# Mutating a minibinder against a PBDC1 homolog

A lysine stands on one helix of the target, its long hydrocarbon stem and charged tip offering a binder both packing and a salt bridge. The target is a PBDC1 homolog from Didymosphaeriaceae, possibly a single domain of it, and the binder is a helical protein of 94 residues.

Target sequence: MSLGTQGALPEGAQDNNPDVEAQWAVQAGKHMETYWNILEKVKGSSLRLTKFDDDIYAHFKKDFPEIDVSGTLDQDAMKSKEGKERWRKFMEEYKNTVDDYNFGTMLRDSPKAEYGPDTTMMSVRMQFYAIEIARNREGHNDWVYDKAHGN

Starting binder: GESRVERAVRRISEMAERGESAGEVEEFMAELRRILEEGPVSPEERNLLNVVYQAALFALRVLQYSGAEEQRGLIEVLEIIVRELEEILRRAEQ

Predicted structure:
Amino acid sequence: MSLGTQGALPEGAQDNNPDVEAQWAVQAGKHMETYWNILEKVKGSSLRLTKFDDDIYAHFKKDFPEIDVSGTLDQDAMKSKEGKERWRKFMEEYKNTVDDYNFGTMLRDSPKAEYGPDTTMMSVRMQFYAIEIARNREGHNDWVYDKAHGN
Amino acid sequence: GESRVERAVRRISEMAERGESAGEVEEFMAELRRILEEGPVSPEERNLLNVVYQAALFALRVLQYSGAEEQRGLIEVLEIIVRELEEILRRAEQ
């Protein structure tokens, strides 16, 4: 029986375990589908994704002032050794407050794209929250709702 | 009779129609967790059920933080997810 969550990485050897990476990808894909369904049913600017959205938004703007959430993310910077460490430190502040902070998900490289093989990167849930809360709050995802409703 | 998952889907639909509280959705999710943990499913089926269950938890949390205007759309998303759980469990019984 899986008593833990399948979205969370086990400690110790996560980068080198293909079975954990496969389960991570499945969880990430399902979360992606669920989130897209949510954006189609509710305007992003009206969404709250966590209890701590205000704190997360302020923290993100402080730690990543160079990230323009209206545009295309610099994936190379985010996946670099320095970028991964910056995101790890960001995420660690939520270890005890956001239950799914280290689960898998998928992140669009731009708020202007739909999810797709050329527009999607694997991500960690806390990174997703930081970016998607900002995209939502600043109105960049509202077109998904509008398109689903014939606008 | 009606399976636990079928009852859960019916309850979510009724809750959407009545605008019922997040507390009742939480009780429903606890019952789903019990089914996931105690059901006679293979390890592979349990992993898949857990993936879908975690998606339901995510949608439920978003529902709980949302205002009344947003809740109907979010309950529709939950209904989709719960139907997926029902289908997985139905196939596991075959």

All structures and binding changes here are computed predictions, not laboratory observations. Every mutation is in the binder, and each variant is built from and compared with the best design so far.

## Variant 1

Problem: Asn47 grazes the target's Gln6, and Gln54 its Gln27 and Phe103. What follows from mutating asparagine 47 to arginine and glutamine 54 to leucine?

Solution: The ranking hardly moves, and neither mutation is kept. Arg47 packs against target Gln23, and Leu54 against Gln6 and Phe103, with no evident net benefit.

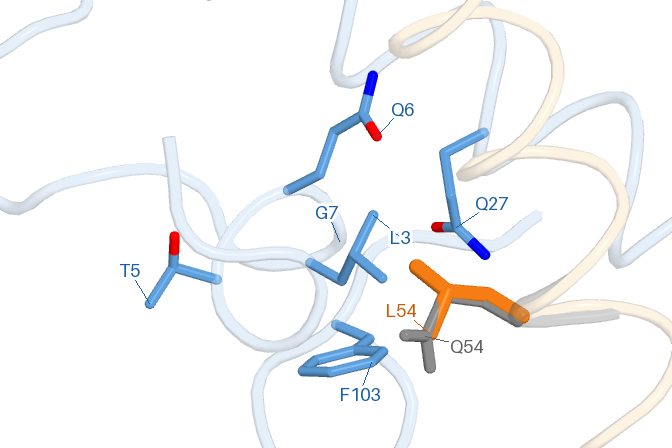
Glutamine 54 to leucine near target Gln6, Gln27 and Phe103, with the old side chain gray, the new orange and the target blue. Dashes in these pictures mark polar contacts in a single prediction; the text follows the consensus of the predictions, so the two can differ.

## Variant 2

Problem: Gly39 sits in a loop with no lasting target contact, while Val52 rests on the target's Lys30. How do glycine 39 to glutamate and valine 52 to histidine fare?

Solution: The modelled interface improves, and both mutations carry forward. His52 still rests on Lys30, Glu39 finds no steady partner, and binder Glu76 gains packing against target Lys41. These contacts do little to explain the gain or assign credit.

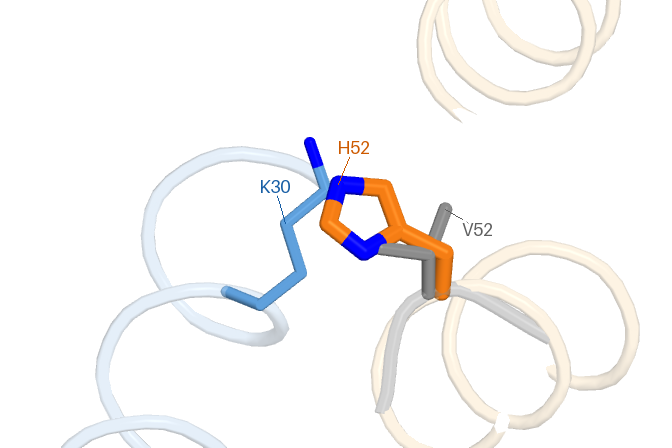
Valine 52 to histidine beside target Lys30.

## Variant 3

Problem: Glu70, in a loop, touches the target's Val42 and Ser46; Val77, on helix 4, meets its Asn37, Ile38 and Lys41. What about glutamate 70 to glutamine with valine 77 to glycine?

Solution: Predicted affinity decreases. Gln70 keeps the old contacts, but Gly77 only brushes Lys41. Glycine removes a nonpolar surface and tends to loosen helices, making it the likelier cause.

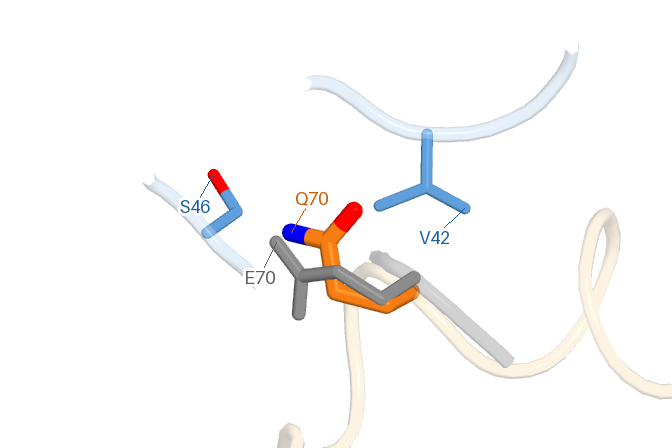
Glutamate 70 to glutamine beside target Val42 and Ser46.

## Variant 4

Problem: Ala55 lies against the target's Lys30, with which Glu84 forms a salt bridge in the starting design. What happens with alanine 55 to tryptophan and glutamate 84 to tryptophan?

Solution: This variant ranks worse. Trp55 covers target Lys30, Glu33 and Thr34 and hydrogen-bonds to the Lys30 backbone, while Trp84 holds no steady contact. Crowding at 55 or the lost charge at 84 may outweigh the added packing.

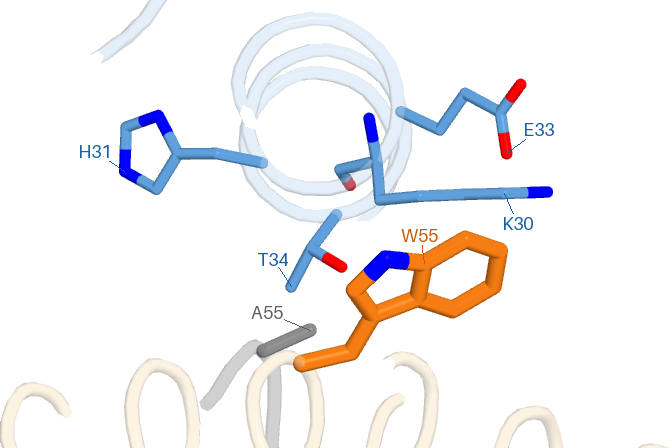
Alanine 55 to tryptophan among target Lys30, His31, Glu33 and Thr34.

## Variant 5

Problem: Phe58 nestles among the target's His31, Thr34, Tyr35, Ile38 and Tyr129, and Tyr65 lies along its loop from Arg48 to Lys51. Where do phenylalanine 58 to valine and tyrosine 65 to glutamate lead?

Solution: The variant falls far behind in the prediction, with no reliable binding position. Valine is probably too short for the largely aromatic pocket, and glutamate may suit the loop poorly; their effects cannot be separated.

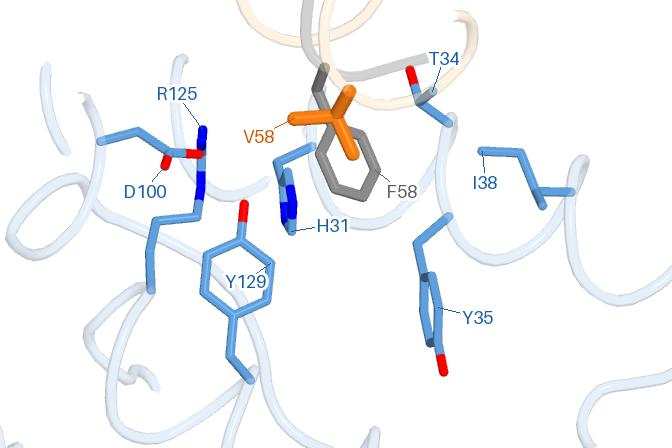
Phenylalanine 58 to valine, with target His31, Thr34, Tyr35, Ile38 and Tyr129.

## Variant 6

Problem: Val62 touches the target's Leu49, and Val77 its Asn37, Ile38 and Lys41. What do valine 62 to glutamine and valine 77 to leucine do?

Solution: The modelled interface deteriorates sharply. Leu77 keeps the same partners. Gln62 leaves Leu49 for target Leu47 and a hydrogen bond to the Arg48 backbone. A polar amide may fit badly between these leucines, or the longer Leu77 may push the surfaces apart.

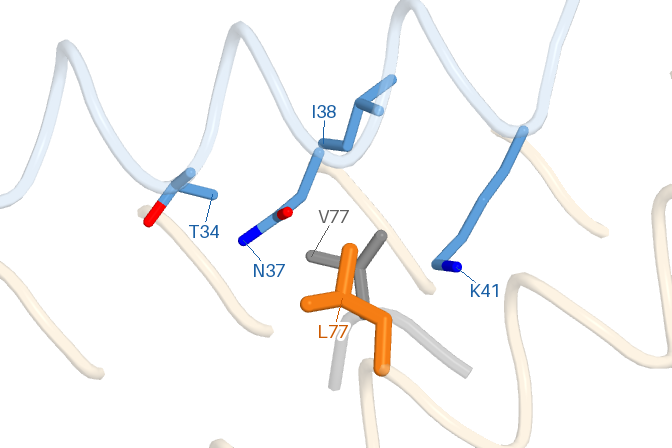
Valine 77 to leucine beside target Asn37, Ile38 and Lys41.

## Variant 7

Problem: On helix 3, Val51 contacts the target's Val26, Gln27 and Lys30, and Ala55 shares Lys30. What comes of valine 51 to threonine and alanine 55 to lysine?

Solution: The pair underperforms in silico. Both new residues pack only against Lys30, and binder His52 loses its contact there. Threonine weakens a nonpolar patch and lysine brings like charges together, so either could be responsible.

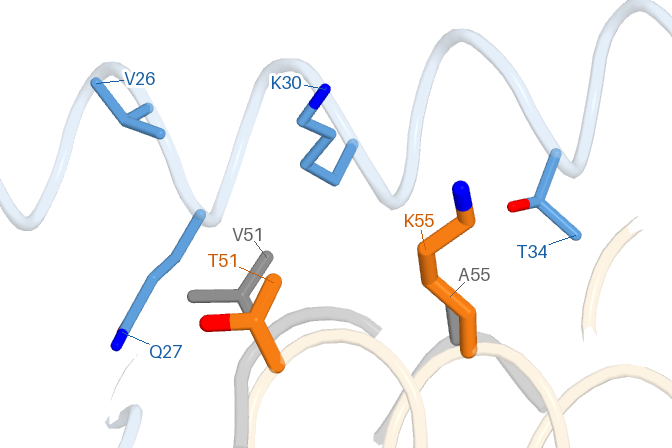
Valine 51 to threonine and alanine 55 to lysine near target Val26, Gln27 and Lys30.

## Variant 8

Problem: Val77 sits against the target's Asn37, Ile38 and Lys41, while Ile81 just reaches its Thr34. How does helix 4 take valine 77 to threonine and isoleucine 81 to methionine?

Solution: Predicted affinity decreases. Met81 packs against Thr34, but Thr77 retains only Ile38. Threonine has roughly valine's shape, so its polar hydroxyl may be the difficulty.

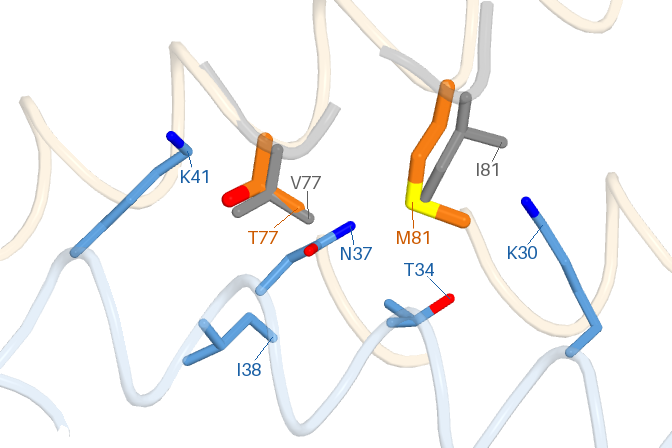
Valine 77 to threonine and isoleucine 81 to methionine, with target Thr34, Asn37, Ile38 and Lys41.

## Variant 9

Problem: Gln54 now leans on the target's Phe103, and Arg61 forms a salt bridge with its Asp100. What results from glutamine 54 to tyrosine and arginine 61 to leucine?

Solution: The design ranks far worse, and its placement becomes uncertain. Leucine cannot form the salt bridge, and tyrosine may be too bulky where variant 1 accommodated leucine. Neither explanation is tested alone.

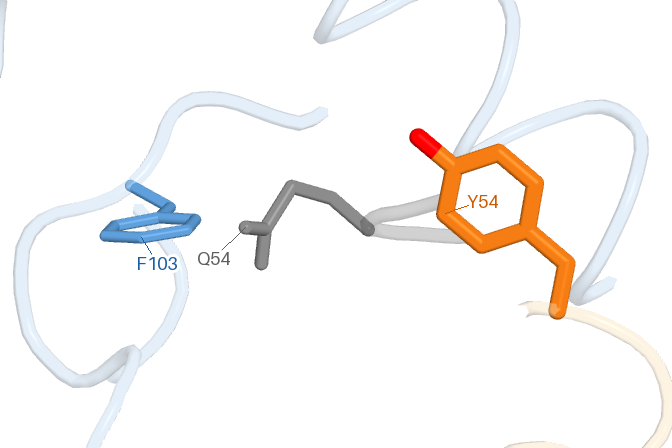
Glutamine 54 to tyrosine near target Phe103, with the variant laid onto the earlier design's pose.

## Variant 10

Problem: Ala55 touches the target's Lys30, and Phe58 occupies the pocket around its Tyr35 and Tyr129. What if we combine alanine 55 to tryptophan with phenylalanine 58 to isoleucine?

Solution: Predicted affinity decreases steeply. Trp55 takes over target His31, Thr34, Tyr35 and Ile38 and reaches Phe128, while Ile58 only skims Leu49 and Tyr129. Binder Val62 loses target Leu49. Filling the pocket from another helical turn seems to displace the neighboring contacts.

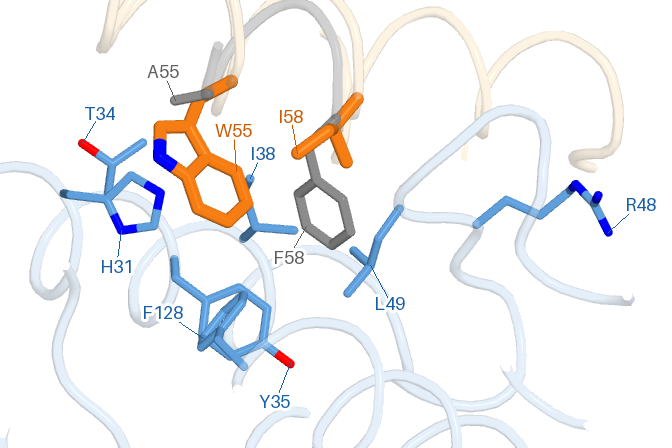
Phenylalanine 58 to isoleucine and alanine 55 to tryptophan near target His31, Tyr35 and Leu49, with the old binder laid onto the new pose.

## Variant 11

Problem: Phe58 fills that same pocket, and Val62 meets the target's Leu49. How do phenylalanine 58 to methionine and valine 62 to isoleucine compare?

Solution: The prediction is about level, and neither is adopted. Met58 keeps target His31, Thr34, Tyr35 and Ile38, though not Tyr129, and Ile62 keeps Leu49. Nonpolar reach at 58 apparently matters more than an aromatic ring.

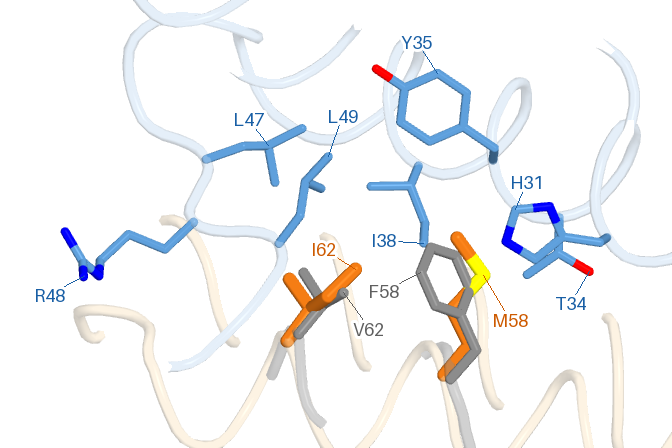
Phenylalanine 58 to methionine and valine 62 to isoleucine, with target His31, Tyr35, Ile38 and Leu49.

## Variant 12

Problem: Ala59 lightly touches the target's Thr34 and Ile38, and Ile81 its Thr34. What is the effect of alanine 59 to arginine and isoleucine 81 to arginine?

Solution: The variant underperforms badly in silico and docks differently. Arg59 forms a salt bridge with target Glu21, while Arg81 lands on Thr105 and the like-charged Arg125. The original arrangement probably cannot house these long, charged side chains.

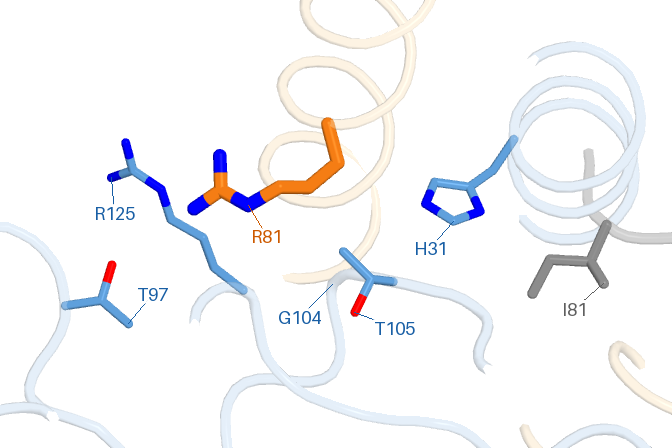
Isoleucine 81 to arginine near target Thr105 and Arg125, with the old binder laid onto the new pose.

## Variant 13

Problem: Asn47 contacts the target's Gln23, and Tyr65 its loop from Arg48 to Lys51. What do asparagine 47 to phenylalanine and tyrosine 65 to arginine bring?

Solution: The pair comes out ahead in the prediction and becomes the best design so far. Phe47 covers target Gln23 and Val26. Arg65 packs along Arg48, Thr50 and Lys51 and hydrogen-bonds to the Thr50 backbone, which may help anchor the loop.

The binder also shifts. Its Ser13 hydrogen-bonds to target Lys30, its Val62 reaches Ile38 and its Ser66 meets Leu47, while its Glu70 leaves Val42 and Ser46.

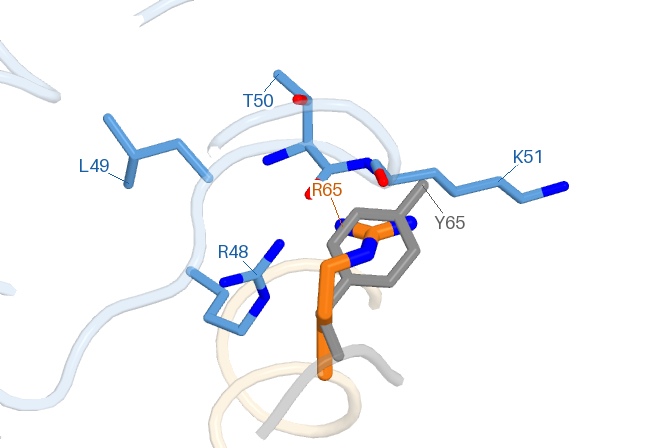
Tyrosine 65 to arginine along target Arg48, Leu49, Thr50 and Lys51.

## Variant 14

Problem: Arg61 now pairs with the target's Asp99, and Glu70 grazes its Tyr145. What follows from arginine 61 to glutamate and glutamate 70 to leucine?

Solution: Predicted affinity is essentially unchanged, and both are set aside. Glu61 has no steady partner, but the binder shifts, placing Leu70 on target Val42 and Ser46 and binder Glu76 in a salt bridge with target Lys41. These gains may offset the loss, so the Arg61 bridge looks replaceable here.

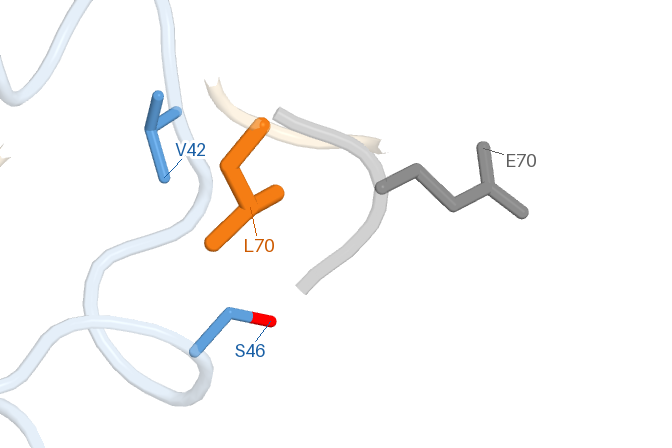
Glutamate 70 to leucine beside target Val42 and Ser46, with the old binder laid onto the new pose.

## Variant 15

Problem: Phe47 covers the target's Gln23 and Val26, and Leu74 rests on its Lys41. How do phenylalanine 47 to serine and leucine 74 to aspartate fare?

Solution: They rank about even with the best design so far, which stays. Ser47 scarcely reaches Gln23, while Asp74 forms a salt bridge with Lys41. Either the ring contributes little or the new charge pair compensates.

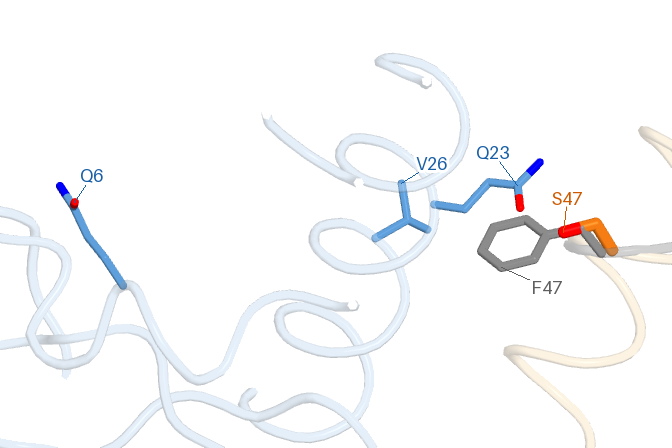
Phenylalanine 47 to serine near target Gln6, Gln23 and Val26.

## Variant 16

Problem: Phe47 again starts on the target's Gln23 and Val26, and Gln71, in a loop, touches its Lys41. What about phenylalanine 47 to asparagine and glutamine 71 to leucine?

Solution: The modelled interface holds steady, and neither is kept. Asn47 retains Gln23, and Leu71 retains Lys41. Since restoring asparagine seems to cost little, Arg65 is the likelier source of the gain in variant 13.

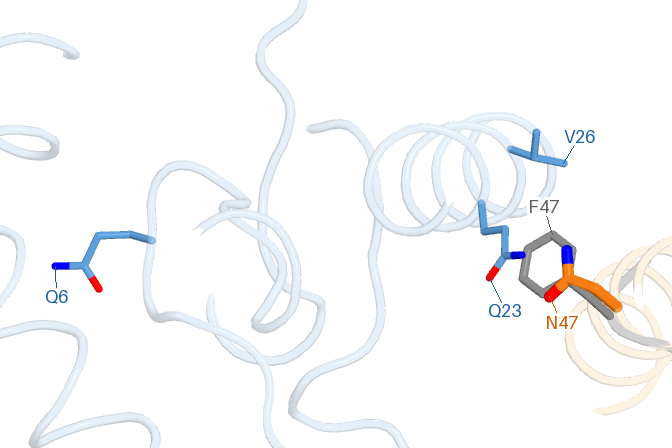
Phenylalanine 47 to asparagine near target Gln6, Gln23 and Val26.

## Variant 17

Problem: Glu17, on helix 1, brushes the target's Asn37 and Lys41, and Ala55 touches its Lys30. What happens with glutamate 17 to tyrosine and alanine 55 to serine?

Solution: The ranking barely changes, so neither carries forward. Tyr17 packs against Asn37 and Lys41 without apparent reward. Ser55 keeps Lys30, consistent with a position that prefers small side chains.

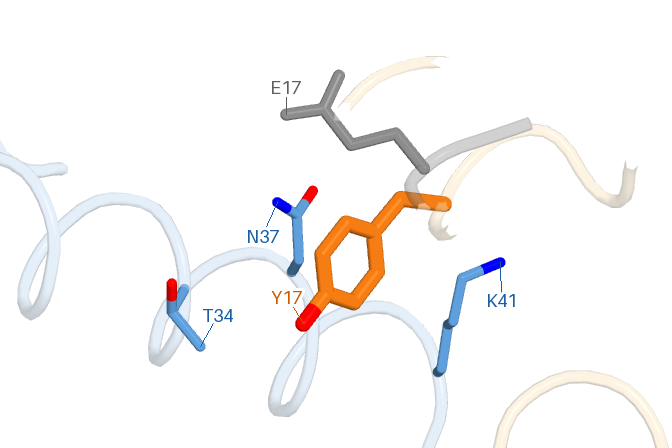
Glutamate 17 to tyrosine beside target Thr34, Asn37 and Lys41.

## Variant 18

Problem: Val51 contacts the target's Val26, Gln27 and Lys30, and Arg65 packs against its loop, hydrogen-bonding to the Thr50 backbone. Where do valine 51 to serine and arginine 65 to tryptophan lead?

Solution: The variant ranks far worse, and the binder shifts. Ser51 holds only Gln27. Trp65 preserves the loop packing but loses the hydrogen bond, and the contacts that binder Ser13, Val62 and Ser66 gained in variant 13 disappear. Both mutations plausibly contribute.

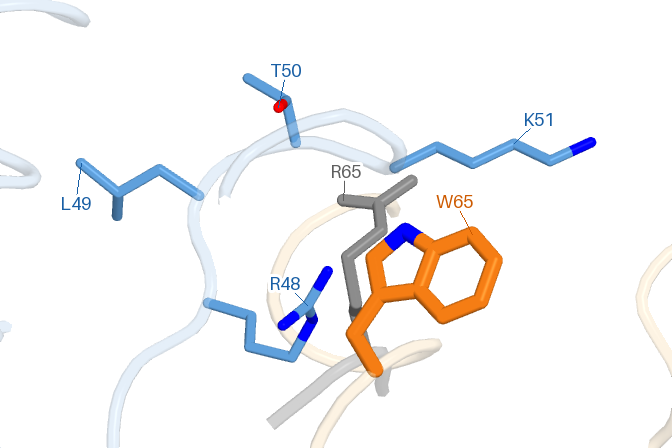
Arginine 65 to tryptophan along target Arg48, Leu49, Thr50 and Lys51.

## What the predictions favor

The best design overall is variant 13, which ranks far better than the start and has a confidently predicted interface. It carries glycine 39 to glutamate, asparagine 47 to phenylalanine, valine 52 to histidine and tyrosine 65 to arginine.

Final binder: GESRVERAVRRISEMAERGESAGEVEEFMAELRRILEEEPVSPEERFLLNVHYQAALFALRVLQRSGAEEQRGLIEVLEIIVRELEEILRRAEQ

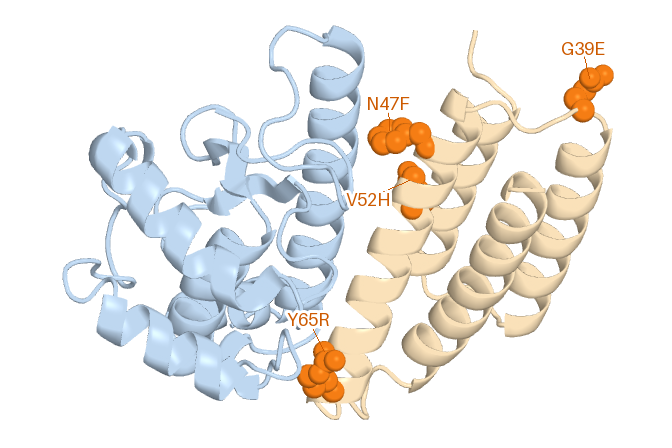
The final complex, target pale blue and binder pale orange, with side chains that differ from the start as orange spheres.

Binder helix 3 carries most of the interface. Because mutations come in pairs, preferences at single positions are inferences. The predictions favor phenylalanine or methionine at 58, reaching among target His31, Tyr35 and Ile38, and valine or isoleucine at 62, against Leu49. They favor arginine at 65, bonded to the target loop's backbone. Around target Lys30 they favor valine at 51 and a small residue at 55, with histidine retained at 52. On helix 4, valine at 77 fares best among those tried, while positions 47, 71 and 74 accept varied chemistry.

The predictions argue against short branched residues at 58, bulk at 55, polar replacements at 51, 62 and 77, arginines together at 59 and 81, and tyrosine at 54 combined with leucine at 61.